Biochemist: The target is a bacterial mobilisation domain-containing protein from Pseudoalteromonas: MDSPEHKKDYQKQYMAEFRKHHKRVELNFTLAEYRDFKKAAQQEKLTVSQTVKNMAMAYQQQHYFIPAELKEKLDTLHFLIRNVANNINQIAHRSNTLQVMVHENELLMELKKLEDLVTEYTLKGLKK

The starting design is an 80-residue minibinder: MSVLEMLRELEELIERILEILARLIRSLRRRYRRRRRRRRRHHSRREAAEDARRIGNYAAMRYVLREFLEFLRFRIERQQ

Modelled complex:
């Protein structure tokens, strides 16, 4: 049978190991913010602390929700868009037929939309 | 906006860009052939060579965008 001193030593050793692998963060919410989190927690049958942690992890995954492979491809696409737009602008000062100029202008317009969309999704996140 | 909505919006834009590229490359190929037929003029040879370079650049862009579109379609299927 363990003595009270042995139980205290075991508990100290356990907490020391736990702290090696965990960090604690404290957050202050307004009463309105807390009510919103409490409602969400009740709907999912979780504590407020677990609900906030789940939402933060979900947001962090959404902020990195673009997997490294997808982000790499979007960055490559962004570089392509800039390169093409620069080439078209350099060429636009040369003698062009009307049909080629119309198609190049259409291309520039759609490339601008694509660049704006890629920038929005990579920098601002996925929800308004 | 969800990831699926983002992927679908990107897909639609890239499909439109590929349609524009097809028309642009076709127009440049017609102009290249016309300029090549006038090969006795030094300016026509230079202009045809430039058209060939533009066709190559746009074809390379088309290839990269097609690769990206295939990737998007694959990701869209996995999101559903």
């Amino acid at each position: 049978m363990d003595s009270p001193e042995h139980k205290k030593d075991y508990q100290k050793q356990y907490m020391a190991e736990f702290r090696k692998h965990h960090k604690r963060v404290e957050l202050n919410f307004t009463l309105a913010e807390y009510r919103d989190f409490k409602k969400a927690a009740q709907q999912e049958k979780l504590t407020v602390s677990q609900t906030v942690k789940n939402m933060a992890m979900a947001y962090q995954q959404q902020h990195y929700f673009i997997p490294a492979e997808l982000k790499e491809k979007l960055d490559t696409l962004h570089f392509l868009i800039r390169n093409v737009a620069n080439n078209i602008n350099q060429i636009a000062h040369r003698s062009n037929t009307l049909q080629v100029m119309v198609h190049e202008n259409e291309l520039l317009m759609e490339l601008k939309k694509l660049e704006d969309l890629v920038t929005e999704y990579t920098l601002k996140g996925l929800k308004k | 906006m969800s990831v699926l909505e983002m992927l679908r919006e990107l897909e639609e834009l890239i499909e439109r860009i590929l349609e524009i590229l097809a028309r642009l490359i076709r127009s440049l190929r017609r102009r290249y052939r016309r300029r090549r037929r006038r090969r006795r003029r030094h300016h026509s040879r230079r202009e045809a060579a430039e058209d060939a370079r533009r066709i190559g650049n746009y074809a390379a862009m088309r290839y990269v965008l097609r690769e990206f579109l295939e990737f998007l379609r694959f990701r869209i299927e996995r999101q559903q």

How does it sit?

Structural biologist: Every structure and outcome here is computed, and none is measured. Two binder helices lie against a largely helical site. The first lays leucines and isoleucines along the target from Val100 to Leu117. The second runs from binder Arg54, paired with target Glu104, to binder Phe71, against target Glu69, Leu70 and Lys73. Each candidate is made from, and compared with, the best design so far, called the template.

Biochemist: What happens with p.Arg31Gln and p.Phe71Tyr?

Structural biologist: The candidate ranks about the same. Binder Arg31 only grazes the target around Thr97, whereas glutamine hydrogen-bonds to that residue. Binder Tyr71 keeps target Glu69 and Lys73 but loses Leu70. Neither edit is carried forward.

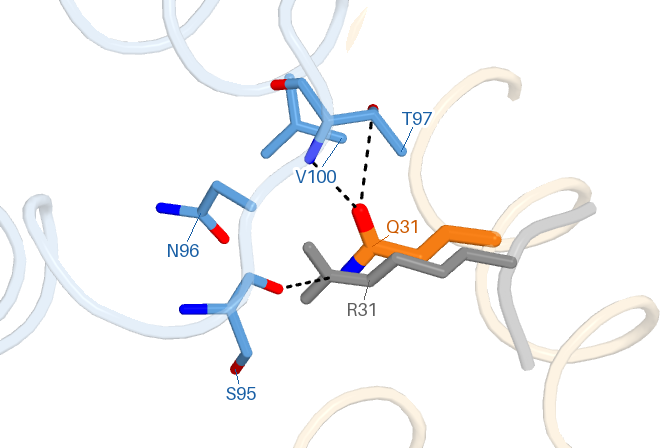
The edit p.Arg31Gln beside target Ser95, Asn96 and Thr97, with the old side chain gray, the new one orange and target residues blue. The close-ups each come from a single predicted structure, whose polar contacts are dashed; some don't hold up in repeat predictions, and the text doesn't count them.

Biochemist: And p.Arg23Ala with p.Ser27Asp?

Structural biologist: The ranking holds steady, so the template stays. On the binder's first helix, Ala23 still touches target His103, while Asp27 adds hydrogen bonds to target Gln99 and His103. These may only repay the cost of displacing water.

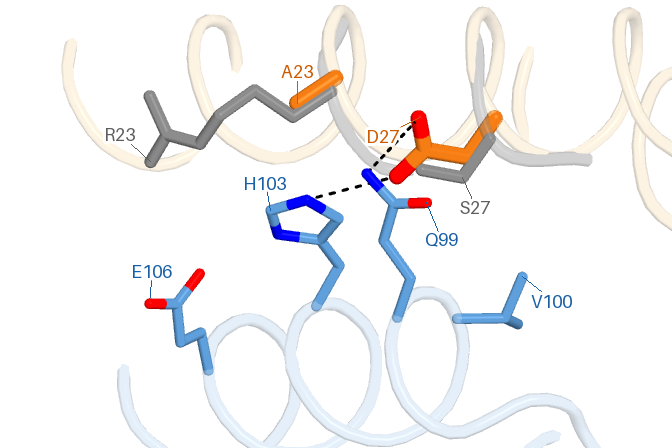
The edits p.Ser27Asp and p.Arg23Ala near target Gln99 and His103.

Biochemist: What about p.Leu24Lys with p.Leu28Met?

Structural biologist: This candidate ranks worse. Both binder leucines rest against target Val100, and neither replacement does. Binder Lys24 forms a salt bridge with target Glu104, but that apparently cannot make up for the lost nonpolar packing.

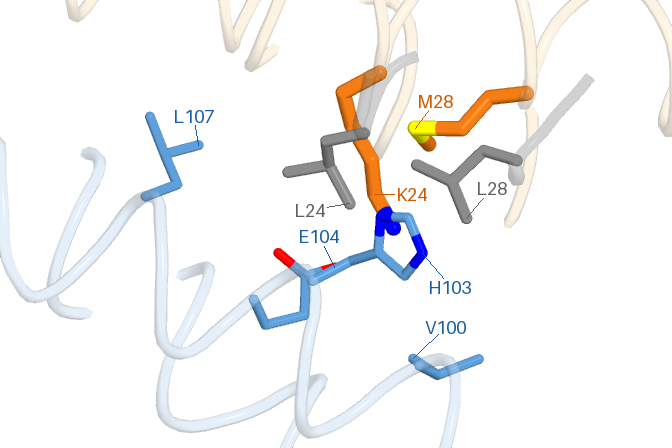
The edits p.Leu24Lys and p.Leu28Met near target Val100, His103 and Glu104.

Biochemist: How do p.Glu9Gln and p.Arg23His fare?

Structural biologist: They leave the ranking essentially unchanged. Binder Gln9 loses glutamate's contact with target Leu117 but keeps the hydrogen bond to Tyr121, which needs no charge. Binder His23 meets target His103, as arginine does.

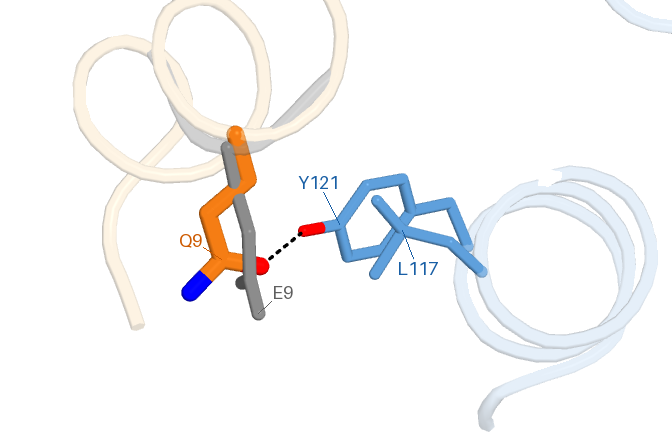
The edit p.Glu9Gln beside target Leu117 and Tyr121.

Biochemist: What does p.Met6Tyr do?

Structural biologist: The modelled interface improves, and this becomes the template. Early in the first helix, methionine lies against target Leu70, Tyr121 and Leu126. Tyrosine packs against target Leu117 and Leu126 and hydrogen-bonds to the Leu117 backbone, so a ring with a polar tip seems to suit this patch. Nearby, binder Met1 gains a backbone hydrogen bond with target Lys127, while binder Met1 and Glu9 both let go of target Tyr121.

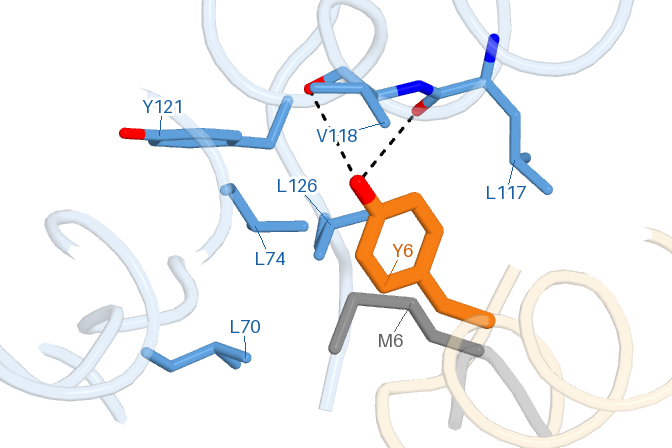
The edit p.Met6Tyr among target Leu70, Leu117, Tyr121 and Leu126.

Biochemist: And p.Asn57Gln?

Structural biologist: It ranks level with the template and is not kept. The second-helix asparagine has no stable partner on the target, and the longer glutamine only brushes target Asn87.

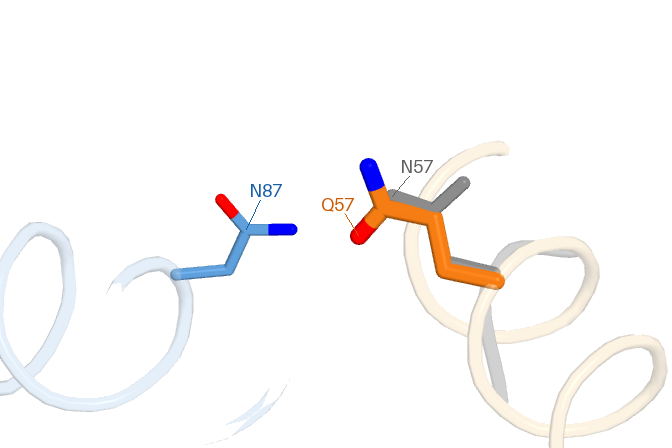
The edit p.Asn57Gln near target Asn87.

Biochemist: What comes of p.Leu24Lys with p.Phe71Thr?

Structural biologist: The modelled interface deteriorates sharply. Binder Lys24 again pairs with target Glu104, while binder positions 24 and 28 lose target Val100. The small threonine scarcely reaches target Glu69, where phenylalanine covers Glu69, Leu70 and Lys73. Losing packing at both sites probably explains the size of the drop.

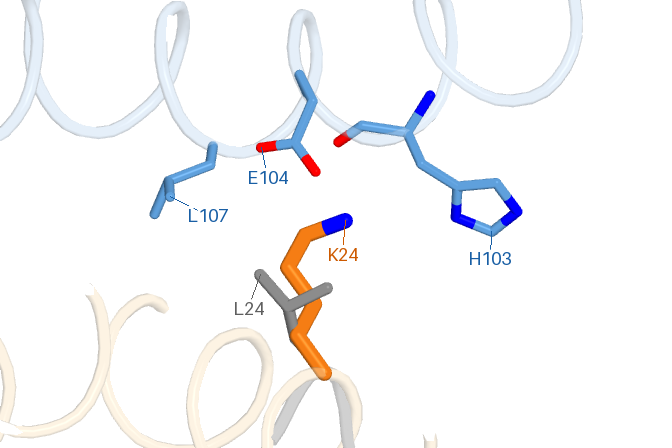
The edit p.Leu24Lys near target His103, Glu104 and Leu107, with the old binder laid onto the new pose.

Biochemist: How about p.Leu10Pro and p.Leu65Ile?

Structural biologist: That pair ranks far worse. In the template, binder Leu10 sits against target Leu117, and binder Leu65 skims target Leu77. The candidate cannot be placed reliably, so there are no new contacts to read. Proline plausibly disrupts the first helix, though the edits are not separated.

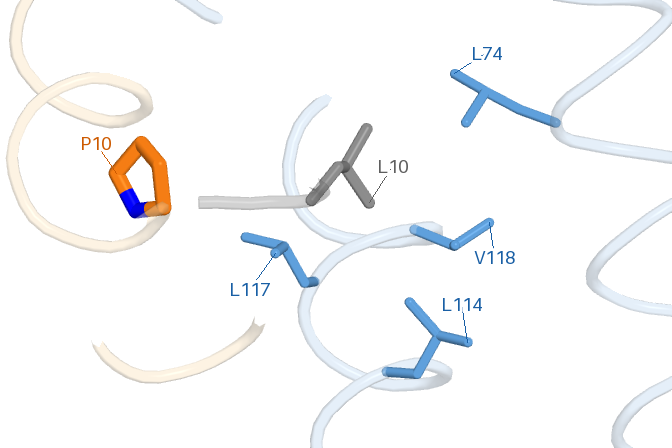
The edit p.Leu10Pro near target Leu114 and Leu117, with the candidate laid onto the template's pose.

Biochemist: What follows from p.Ser2Arg?

Structural biologist: There is no real change in rank. In the binder's opening loop, either side chain only flickers against the target's tail at Lys128. Binder Met1 loses its backbone bond to target Lys127 at no evident cost.

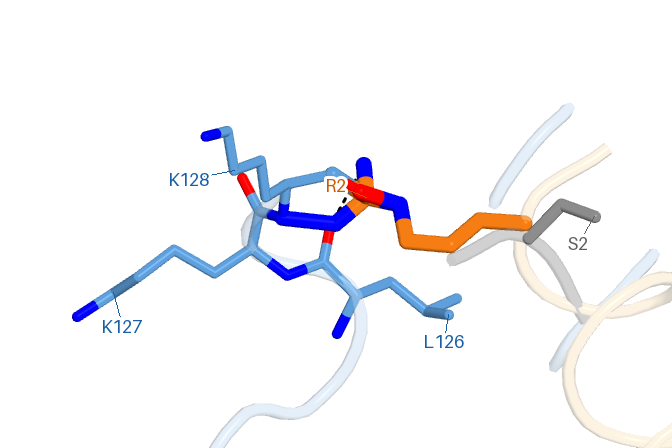
The edit p.Ser2Arg beside target Lys127 and Lys128.

Biochemist: And p.Glu50Asp with p.Arg75Lys?

Structural biologist: The candidate ranks much like the template. These second-helix edits preserve charge but shorten reach, giving up a faint touch on target Arg94 and packing against target Pro67, respectively. Both contacts appear dispensable.

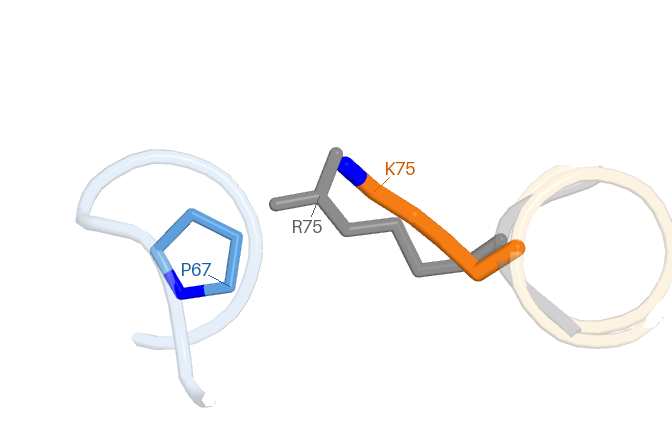
The edit p.Arg75Lys near target Pro67.

Biochemist: What about p.Ser2Gln with p.Tyr58Trp?

Structural biologist: The modelled interface deteriorates. Binder Tyr58 nestles against target Ile88 and Leu107 and hydrogen-bonds to Glu104. Tryptophan keeps that packing and adds target Val84, but loses the bond. The missing hydroxyl is a likely cause, although binder Gln2 also drifts out of contact and could contribute.

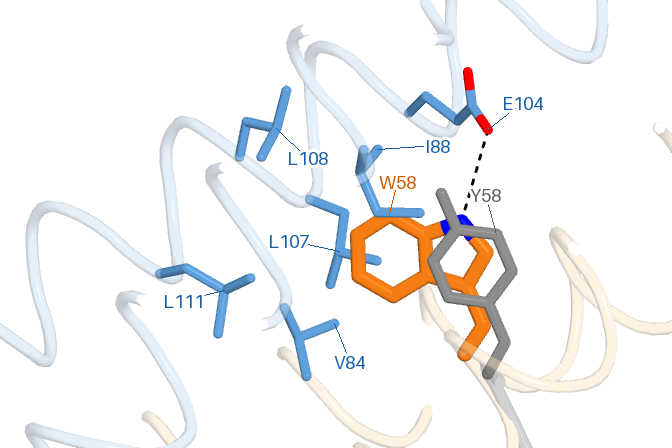
The edit p.Tyr58Trp among target Val84, Ile88, Glu104 and Leu107.

Biochemist: How does p.Arg23Ser fare?

Structural biologist: Its rank is about the same. In this template, binder Arg23 touches target His103 and forms a salt bridge with Glu106. Serine keeps only the former contact, suggesting that the bridge adds little.

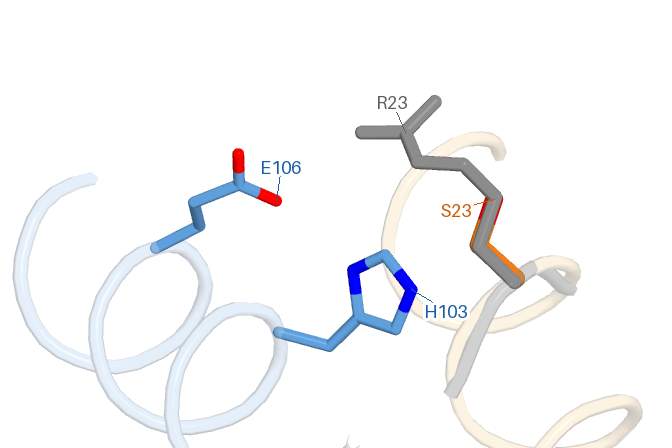
The edit p.Arg23Ser beside target His103 and Glu106.

Biochemist: And p.Met61Tyr with p.Phe71Tyr?

Structural biologist: This candidate ranks better, and both edits join the template. Binder Tyr61 retains methionine's packing against target Leu80 and Val84, gives up Leu111 and hydrogen-bonds to Asn83. Binder Ile17 picks up target Leu111. Binder Tyr71 covers the same residues as phenylalanine. The contacts point toward position 61 as the source of the gain, but no candidate isolates it.

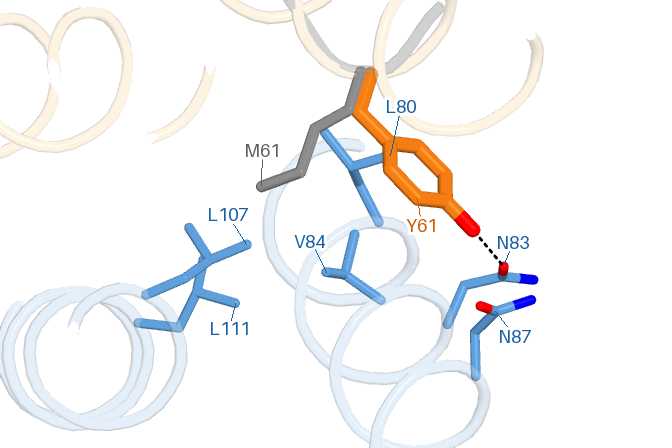
The edit p.Met61Tyr among target Leu80, Asn83, Val84 and Leu111.

Biochemist: What does p.Tyr71Glu do?

Structural biologist: It ranks worse. Glutamate makes a salt bridge with target Lys73 but abandons Glu69 and Leu70. A ring's broad surface seems more useful here than a charge pair.

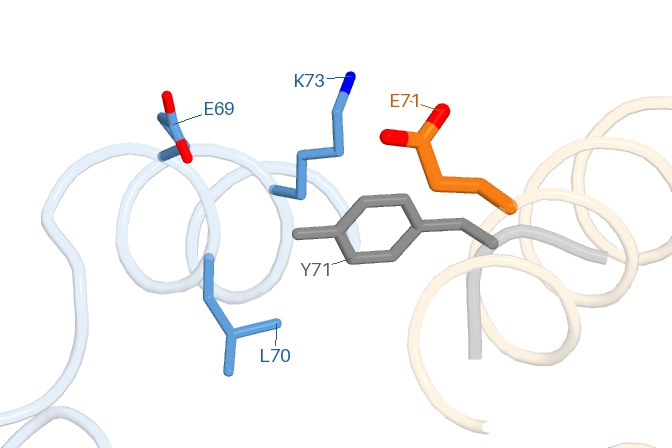
The edit p.Tyr71Glu beside target Glu69, Leu70 and Lys73.

Biochemist: And p.Phe68Tyr together with p.Tyr71Glu?

Structural biologist: Here the modelled interface deteriorates greatly. Binder Glu71 is left with just its bridge to target Lys73, while binder Tyr68 touches target Lys73 and Leu77 as phenylalanine does. The drop exceeds that for p.Tyr71Glu alone, suggesting the added hydroxyl is costly in this pairing, though the ring's contacts do not show why.

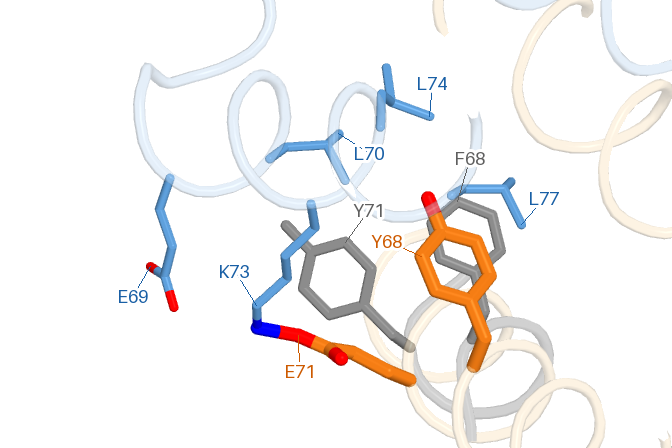
The edits p.Phe68Tyr and p.Tyr71Glu near target Leu70, Lys73 and Leu77.

Biochemist: What happens with p.Arg23Glu and p.Leu28Asn?

Structural biologist: The pair ranks worse. Binder Glu23 keeps target His103 but loses the bridge to Glu106, whose charge it now shares. Polar Asn28 on the binder hardly reaches target Val100, and binder Leu24 loses it too. Since position 23 tolerates other replacements, uncovering that valine seems the likelier cause, but repulsion may contribute.

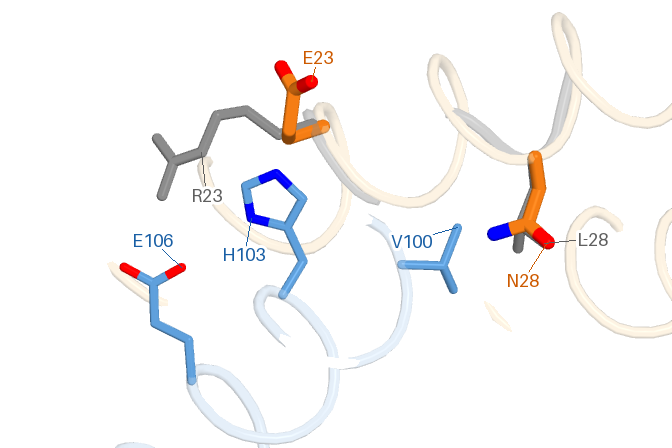
The edits p.Arg23Glu and p.Leu28Asn near target Val100, His103 and Glu106.

Biochemist: Which design comes out best overall?

Structural biologist: The one carrying p.Met6Tyr, p.Met61Tyr and p.Phe71Tyr, which ranks better than the start and has a confidently predicted interface: MSVLEYLRELEELIERILEILARLIRSLRRRYRRRRRRRRRHHSRREAAEDARRIGNYAAYRYVLREFLEYLRFRIERQQ

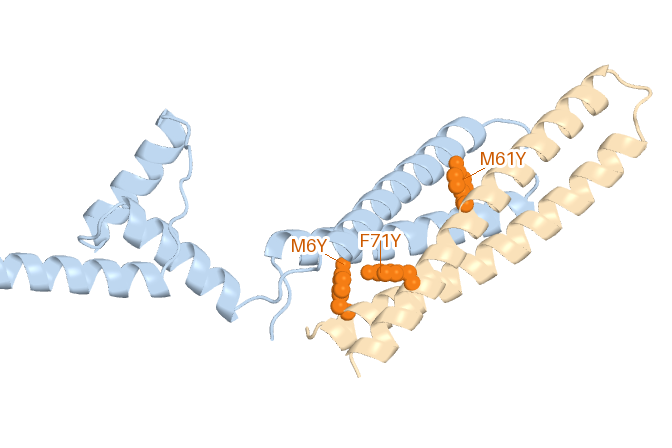
The whole final complex, with the target pale blue, the binder pale orange and side chains that differ from the start as orange spheres.

Biochemist: So what does this target want from a binder?

Structural biologist: The predictions favor nonpolar packing along both helices. Binder Leu10, Leu13, Ile14, Ile17, Ile20 and Leu21 line the target from Leu107 to Leu117, while binder Leu24 and Leu28 cover target Val100. They also favor tyrosine where a ring can pack and hydrogen-bond at once: binder position 6 to the target's Leu117 backbone, 58 to target Glu104, and probably 61 to target Asn83. Phenylalanine suits binder position 68, and either phenylalanine or tyrosine suits 71.

They argue against trading packing for a salt bridge at binder positions 24 or 71. From paired edits, they also caution against proline at 10, tryptophan at 58, tyrosine at 68 and small polar residues at 28 or 71. Extra polar contacts at binder positions 27 and 31 bring no evident predicted gain.